# Editing a nanobody against RNA polymerase subunit sigma-70

The starting design is a 122-residue nanobody that sits against helices and loops of RNA polymerase subunit sigma-70 from the PVC group.

Target: MSQADDSQTDLELIALINDGDQYAFTTLYNRYKDWVVGLAYRFTGHHDDALDVMQETFSYLVRKFPGFELTAQMTTFLYPAVRNLSIAARKKRQRATSGEENFDLFAESEAGGDPDRDEFASLLKSLSDNHREILLMRFVDDMTQPEISEALDLPLGTVKSRLHHAVQAVKNSPAAMKLMDQG

Starting design: QVQLQESGGGLVQAGGSLRLSCAVSGSLFSLDTFGWYRQAPGKQREFVASIDDDDDTKYRDSVKGRFTISRDNAKNTVYLQMNSLKPEDTAVYYCNAWEVIVDPPISFQQYWGQGTQVTVSS

Here is the predicted structure of the unmutated complex.
């Protein structure tokens, strides 16, 4: 029967998928689908677009087989695909709905209604796109600095410097100072 | 139903060349990924080459630069041009189709040919 289960590493699953094991692909899909949707939503701001990007991302992944060789962490491999597909989806929606040429890297999310979450969301929006992206990659996506370097195709020193400055921007914000005073 | 039939195998001296063909029927050929695998006696089957629907190719390191996979969408045929053959290339070569199923959730189905023997003499 299928040898795939959730305890297997990504490399073990990929070897099984290369041999045609559909359960191994389903396991890999289920392992990463929620992360892909969440990441796509951060870029698109629209749930239906995020689901489309997730579909396109896994269509992209499955077409790498057979013969796929993973040389980095799976999130490092998938991140640029999700980012690029999300930007394309955002541009397509913007042309279809408004025709405006303005474009931010990250979409404005649907309002949550929680005042504390709105304050954190406002803090993140106050950051430059580059600072916000690298903070989210490090602290939400749990990517290491070398993984971020590979996913964004940036020198490791640039990643270290950008992350340092992004953290300083957060620490120096009025919202962060307010939260520290609540301690 | 997808069917794959390999041809073009045979006996060749080291340094020689062979061209394998794989006739494909029952497939939306232009949308699928195709590959070649090989299996030597007493060894596990191993990946050799693949070509996707965008004509992007992949190769096992030991054949890179010597083997070329290609496809002809008009003839529904996949090819493996094998140059500079070595005795260690001796194996049964299998054509493989990788049909992507795009209805959610994304999945795939594999199909295999019966294989064609390639023997490289020293």
């Amino acid at each position: 029967m299928s040898q795939a289960d959730d305890s297997q590493t990504d490399l073990e699953l990929i070897a099984l998928i290369n041999d045609g094991d559909q359960y191994a692909f389903t396991t890999l899909y289920n392992r990463y689908k929620d992360w892909v949707v969440g990441l796509a939503y951060r870029f698109t701001g629209h749930h239906d677009d995020a689901l489309d990007v997730m579909q396109e991302t896994f269509s992209y992944l499955v077409r790498k087989f057979p013969g796929f060789e993973l040389t980095a962490q799976m999130t490092t491999f998938l991140y640029p695909a999700v980012r690029n597909l999300s930007i394309a989806a955002r541009k397509k929606r913007q042309r279809a709905t408004s025709g405006e040429e303005n474009f931010d890297l990250f979409a404005e999310s649907e309002a949550g209604g929680d005042p504390d979450r709105d304050e954190f969301a406002s803090l993140l929006k106050s950051l430059s796109d580059n600072h916000r992206e690298i903070l989210l990659m490090r602290f939400v996506d749990d990517m290491t600095q070398p993984e971020i370097s590979e996913a964004l195709d940036l020198p490791l020193g640039t990643v270290k410097s950008r992350l340092h400055h992004a953290v300083q921007a957060v620490k120096n914000s009025p919202a962060a100072m307010k939260l520290m005073d609540q301690g | 139903q997808v069917q794959l039939q390999e041809s073009g195998g045979g006996l060749v001296q080291a340094g020689g060349s062979l061209r394998l063909s794989c006739a494909v029927s029952g497939s939306l050929f232009s949308l699928d990924t195709f590959g070649w695998y090989r299996q030597a006696p007493g060894k596990q089957r191993e990946f050799v080459a693949s070509i996707d629907d965008d004509d992007d190719t992949k190769y096992r390191d030991s054949v890179k630069g010597r083997f070329t996979i290609s496809r002809d969408n008009a003839k529904n045929t996949v090819y493996l041009q094998m140059n500079s053959l070595k005795p260690e290339d001796t194996a049964v070569y299998y054509c493989n189709a990788w049909e992507v199923i795009v209805d959610p959730p994304i999945s795939f189905q594999q199909y295999w040919g019966q294989g064609t023997q390639v023997t490289v003499s020293s």

Numbering is sequential along each chain and follows no antibody scheme. The binder's CDR3 loop lays W98, V100, I106 and F108 over a hydrophobic patch that includes target I17, F25, F58, V62, F65 and P66. In CDR2, S50 and K58 hydrogen-bond to the target's backbone, and D53 forms a salt bridge with target R63.

Each effect comes from comparing predicted complexes, so structures and outcomes alike are computed, not measured. Every design is compared with the parent sequence, the best one so far.

## Design 1: T33L, K58R, I106D

Variant T33L/K58R/I106D, set against the target: a large predicted loss in affinity. No reliable pose emerges. In the parent sequence, T33 and K58 meet the target's P66 loop, while I106 rests on target F25, F58 and V62. Burying a charge there is a likely cost, though no edit is isolated.

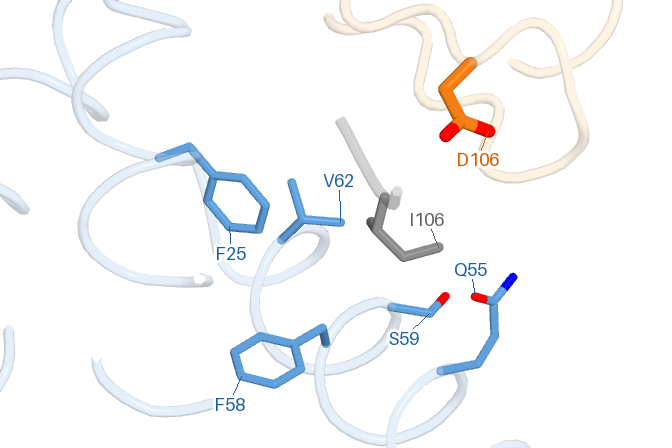
I106D overlaid on the parent pose, with the old side chain gray, the new one orange, and target residues including F25, F58 and V62 blue. The close-ups each come from a single predicted structure, whose polar contacts are dashed; only those that persist from model to model count as bonds in the text.

## Design 2: I106L, S107E

When you put I106L and S107E into the binder, predicted affinity falls sharply. The binder's placement becomes uncertain. Leucine keeps position 106 hydrophobic but branches differently, and glutamate replaces a serine that grazes target F25 and V62. Either shape or charge could be responsible.

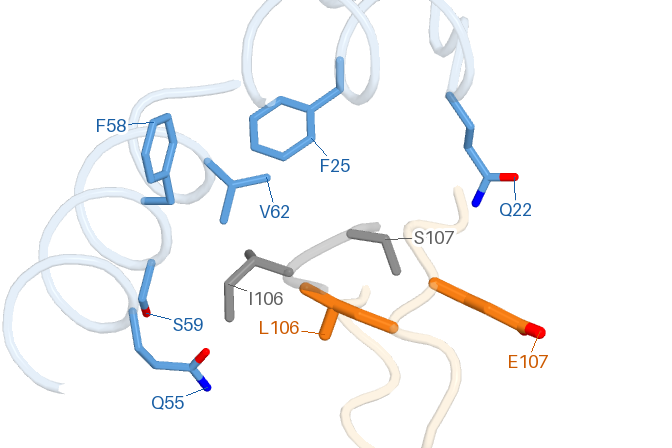
I106L and S107E overlaid on the parent pose, near target F25, F58 and V62.

## Design 3: D32N, I106V, S107G

Here the edits are D32N, I106V and S107G: predicted binding improves. V106 keeps isoleucine's partners and adds target Q55, while binder W98 gains packing on target V62. G107 makes only glancing contact, as serine did, and CDR1 position 32 has no lasting partner either way. Smaller residues may let CDR3 settle closer. All three edits carry forward.

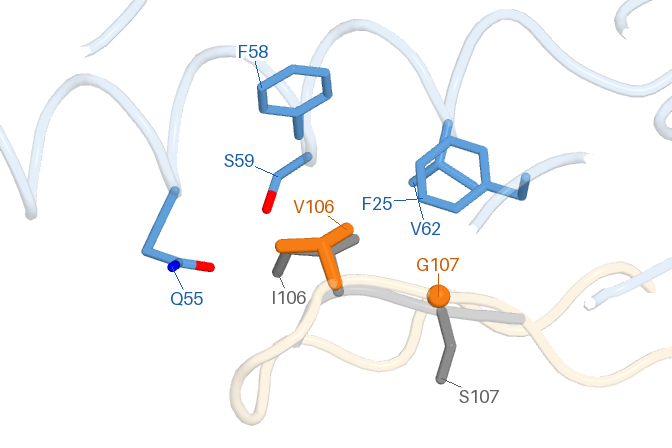
I106V and S107G with target F25, Q55, F58 and V62.

## Design 4: K58E, V100Y, F108T

Variant K58E/V100Y/F108T shows a large loss in computed affinity. It has no dependable pose. Threonine removes the ring that covers target I17, F25 and V62, tyrosine may crowd valine's place against target V62 and R63, and glutamate reverses the charge at binder position 58.

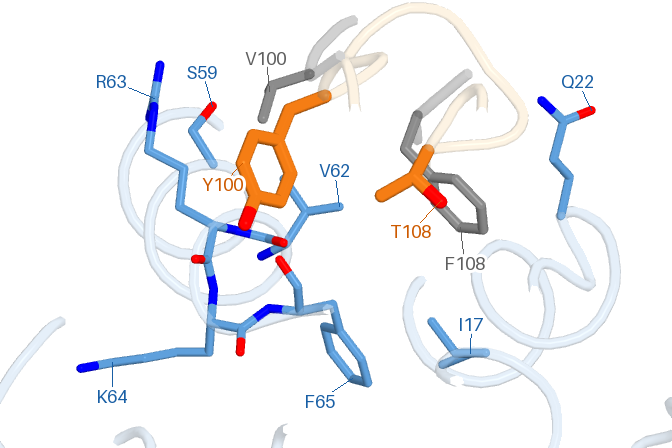
F108T and V100Y overlaid on the parent pose, near target I17, V62 and R63.

## Design 5: S50G, Q110D

With S50G and Q110D in the binder, predicted affinity drops steeply. The complex is unresolved. Glycine lacks the hydroxyl that bonds to the backbone of target P66. Binder Q110 only brushes target D19 and G20, but an aspartate there might repel D19.

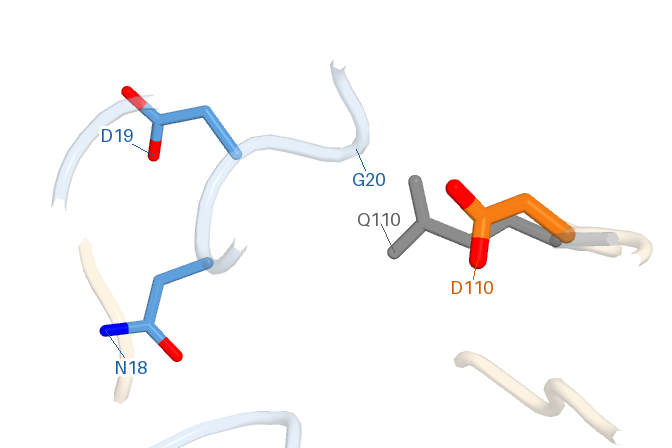
Q110D overlaid on the parent pose, near target N18, D19 and G20.

## Design 6: W98Y, P105W, F108Y

This design tests W98Y, P105W and F108Y: modelled binding worsens greatly. No clear pose forms. Tyrosine may not reproduce the bond from W98 to the backbone of target V62. F108Y adds a hydroxyl at the hydrophobic patch, and P105W replaces a rigid residue resting on target Y29.

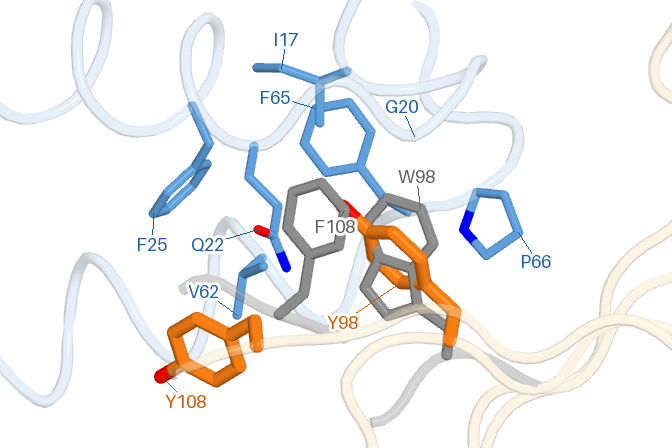
F108Y and W98Y overlaid on the parent pose, near target I17, F25, V62 and F65.

## Design 7: D55G, K58H

Variant D55G/K58H, set against the target: essentially no change in predicted affinity. Histidine still lies against target G67, and its hydrogen bond goes to that residue's backbone, where lysine's went to target K64. This looks like an even trade. Binder position 55 stays out of contact, and neither edit is kept.

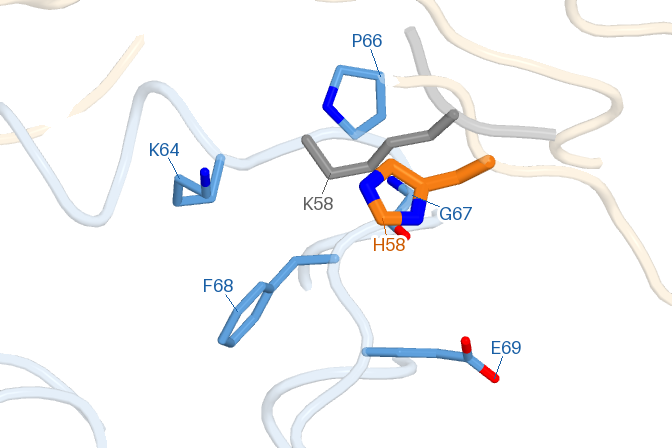
K58H with target K64, P66 and G67.

## Design 8: S50F, V102S, F108W

When you introduce S50F, V102S and F108W, expected affinity falls sharply. The binder cannot be placed reliably. Phenylalanine gives up serine's bond to target P66, and both new rings may be too bulky. V102S changes a residue that only skims target Q55, S59 and R63.

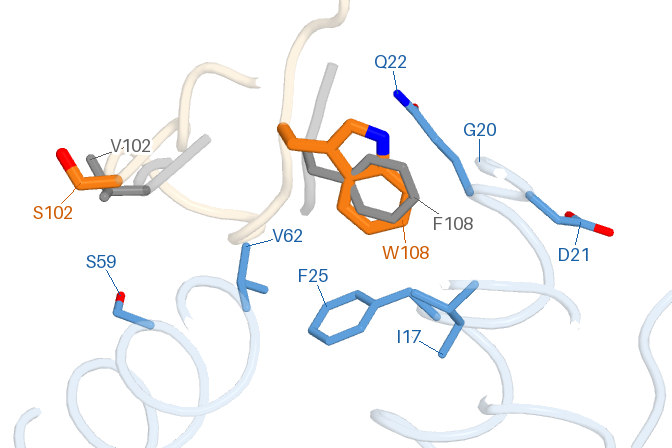
F108W and V102S with target I17, F25, S59 and V62.

## Design 9: F34L, D56E, K58H

The edits examined here are F34L, D56E and K58H: predicted binding improves. H58 again bonds to the backbone of target G67. Binder positions 34 and 56 hold no stable contact before or after, and W98 loses its packing on target V62. The contacts do not explain the gain. All three edits join the parent sequence.

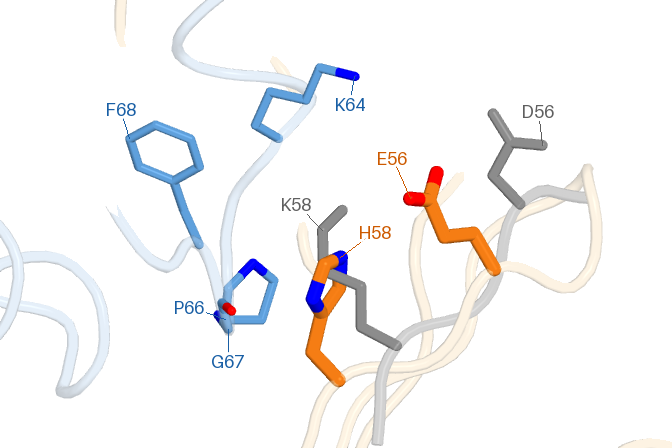
K58H and D56E with target K64, P66 and G67.

## Design 10: F29S, D103G, P105S

Variant F29S/D103G/P105S gives a large predicted loss in affinity. None of the replaced residues touches the target consistently. Afterward, the G103 backbone bonds to target Q55, S105 meets target Y29, and binder E56 pairs with target K64. These gains leave the result unexplained, though the edits may loosen the binder's loops.

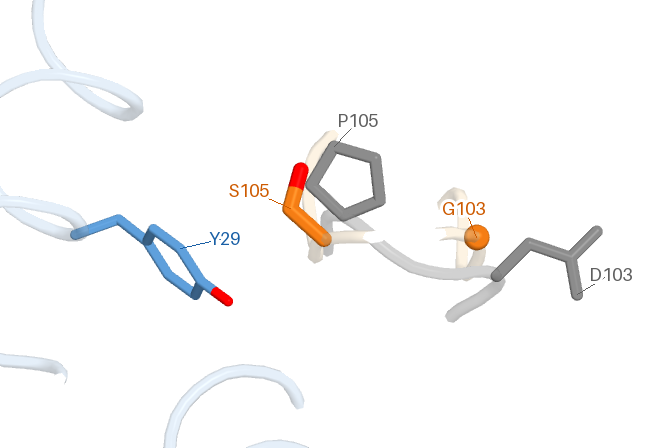
D103G and P105S with target Y29.

## Design 11: T33E, S50V, W98Q

When you put T33E, S50V and W98Q into the binder, computed affinity plunges. No trustworthy pose remains. All three original residues press against target P66. Adding a charge, removing a hydrogen-bonding hydroxyl and losing the indole ring probably dismantle the seat for that proline.

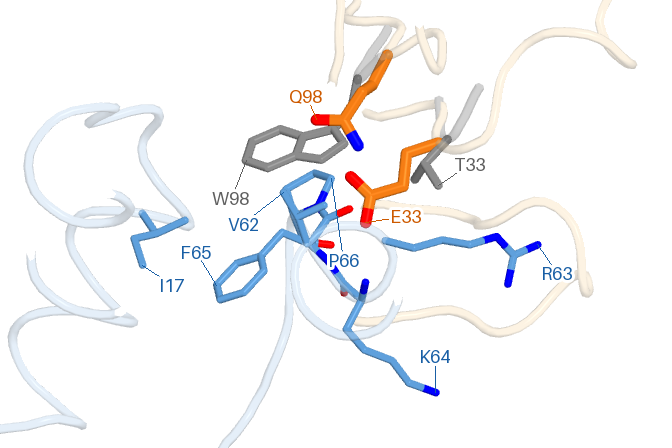
W98Q and T33E overlaid on the parent pose, near target V62, F65 and P66.

## Design 12: S50I, W98M

Here the edits are S50I and W98M: predicted binding is far worse. The pose is again uncertain. Neither new side chain can donate a hydrogen bond, as S50 does to the target backbone at P66 and W98 does at V62 and F65. Hydrophobic bulk seems a poor substitute.

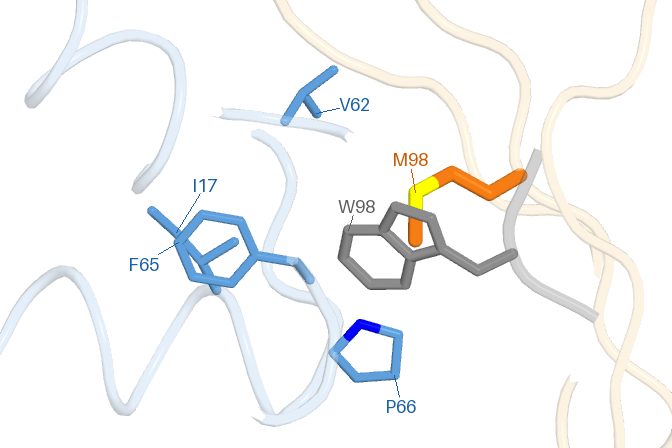
W98M with target I17, V62, F65 and P66.

## Design 13: S50K, D53Y, F108Y

Variant S50K/D53Y/F108Y, set against the target: a large loss in modelled affinity. K50 adds bonds to the backbone of target R63 and K64. Y108 bonds to the backbone of target D21 but loses packing on G20 and Q22, and Y53 forfeits the salt bridge to target R63. The new bonds may not repay these losses and the burial of polar groups.

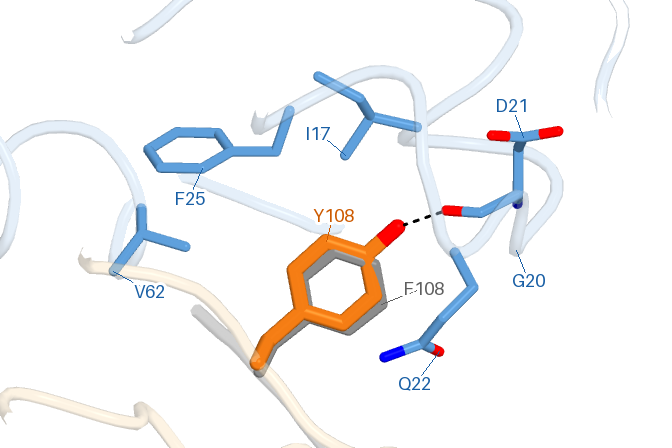
F108Y with target I17, D21, F25 and V62.

## Design 14: H58K, V102S, G107S

With H58K, V102S and G107S in the binder, predicted affinity falls steeply. No settled pose appears. H58K removes the histidine bonded to target G67, while the other edits alter only faint contacts. Since the starting design tolerates K58 and S107, V102S is a suspect, but the contacts offer little explanation.

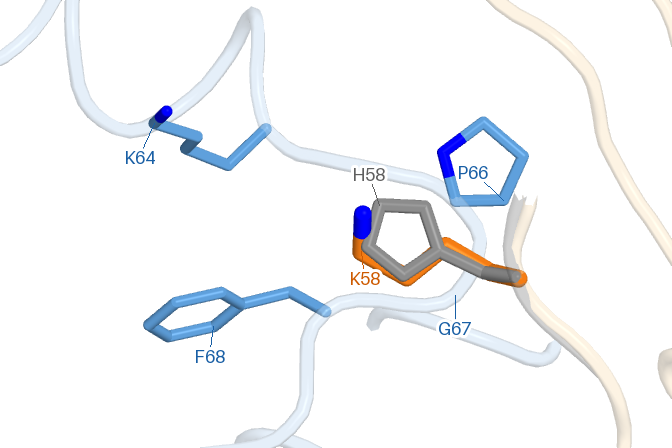
H58K overlaid on the parent pose, near target K64, P66 and G67.

## Design 15: L31I, T33A

This design tests L31I and T33A in CDR1: predicted binding improves. Alanine retains little of threonine's contact with target P66, and position 31 stays off the interface. Between them, N32 gains a hydrogen bond to the backbone of target R63, although binder W98 loses touch with target I17. A smaller residue at 33 may let CDR1 approach. Both edits carry forward.

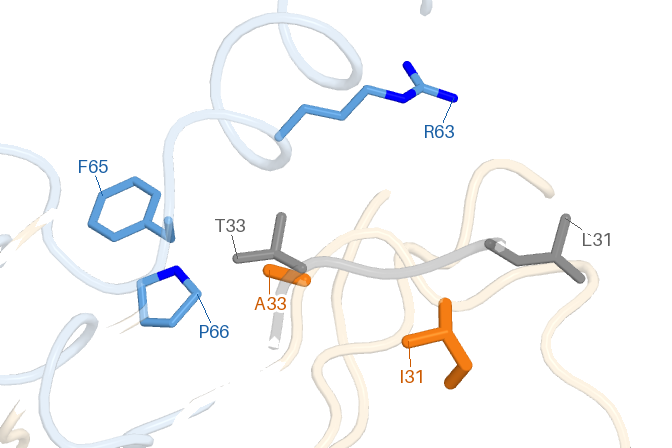
T33A and L31I with target R63, F65 and P66.

## Design 16: W98F, F108M

Variant W98F/F108M shows a large predicted loss in affinity. F98 still covers target F65 and P66 but, lacking the indole NH, loses the backbone bonds. M108 keeps target I17, F25 and V62 while releasing G20 and Q22. Binder S50 also loses its bond to target P66. New contacts from binder Q110 and W112 to target G20 apparently cannot compensate.

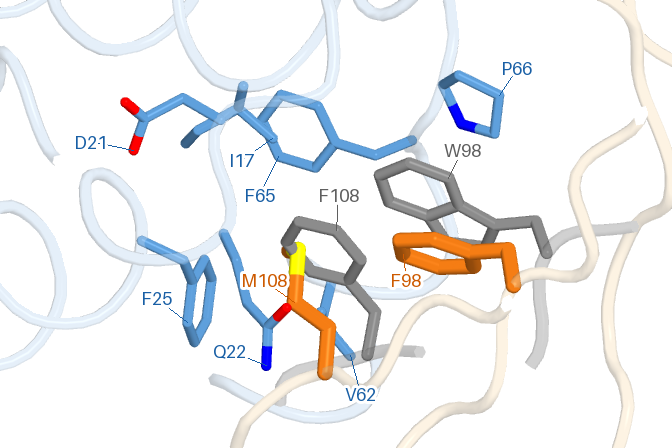
F108M and W98F with target Q22, F25, V62, F65 and P66.

## Design 17: N32D, V106R, Q110N

When you introduce N32D, V106R and Q110N, expected affinity drops sharply. Valine nestles among target F25, Q55, F58 and V62, whereas arginine only grazes Q22 and F25. That lost packing is a plausible cause. D32 trades its backbone bond to target R63 for a salt bridge, and position 110 still brushes target G20.

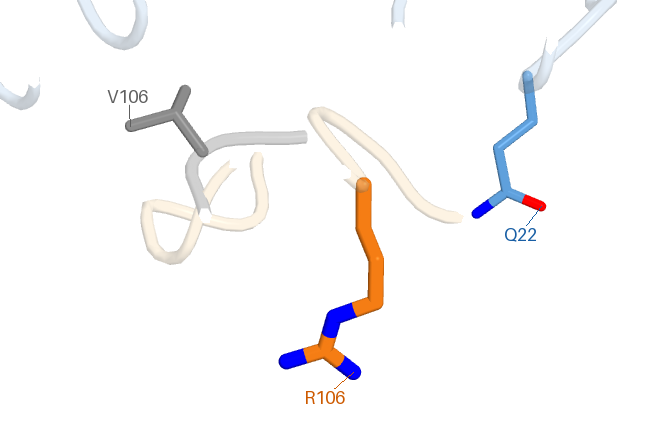
V106R near target Q22, with the parent binder overlaid on the new pose.

## Design 18: N32G, V100L, G107A

The edits examined here are N32G, V100L and G107A: computed binding worsens greatly. G32 loses the bond to target R63, L100 shifts from target R63 toward S59, and A107 makes no lasting contact. Binder W98 loses its bond to target F65, and V106 leaves target V62, suggesting that CDR3 is displaced.

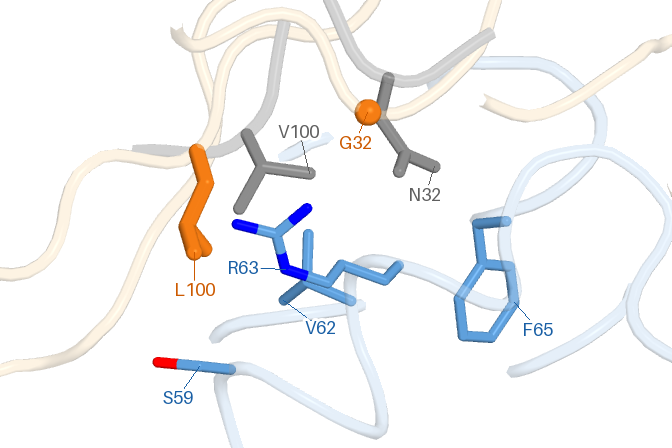
V100L and N32G with target S59, V62 and R63.

## The best design

Design 15 is the best overall: QVQLQESGGGLVQAGGSLRLSCAVSGSLFSINALGWYRQAPGKQREFVASIDDDDETHYRDSVKGRFTISRDNAKNTVYLQMNSLKPEDTAVYYCNAWEVIVDPPVGFQQYWGQGTQVTVSS

It carries L31I, D32N, T33A, F34L, D56E, K58H, I106V and S107G. Its predicted binding is far better than the starting design's, with moderate confidence in the modelled interface.

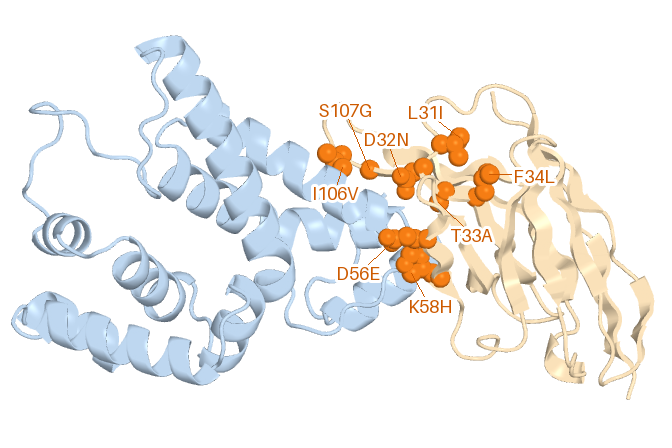
The final complex, with the target pale blue, the binder pale orange and the side chains that differ from the start as orange spheres.

## What this target wants from a binder

The predictions favor a closely fitted hydrophobic CDR3. W98 supplies a ring against target F65 and P66 and a hydrogen-bond donor for the backbone. F108 spans target I17, Q22, F25 and V62. Compact valines at binder positions 100 and 106 flank target V62, with glycine preferred at 107.

Around this core, they favor polar side chains that meet the target's backbone: N32 at target R63, Y37 at target N18 and S50 at target P66. Alanine suits binder position 33, and histidine or lysine can serve at 58.

They disfavor charge at binder positions 33, 106 and 107, larger residues at 100, and every tested replacement of S50, W98 or F108. Edits to the CDR3 tip at 102, 103 and 105 also accompany losses, despite its sparse contacts. Because the edits always come in groups, each single-position preference remains an inference.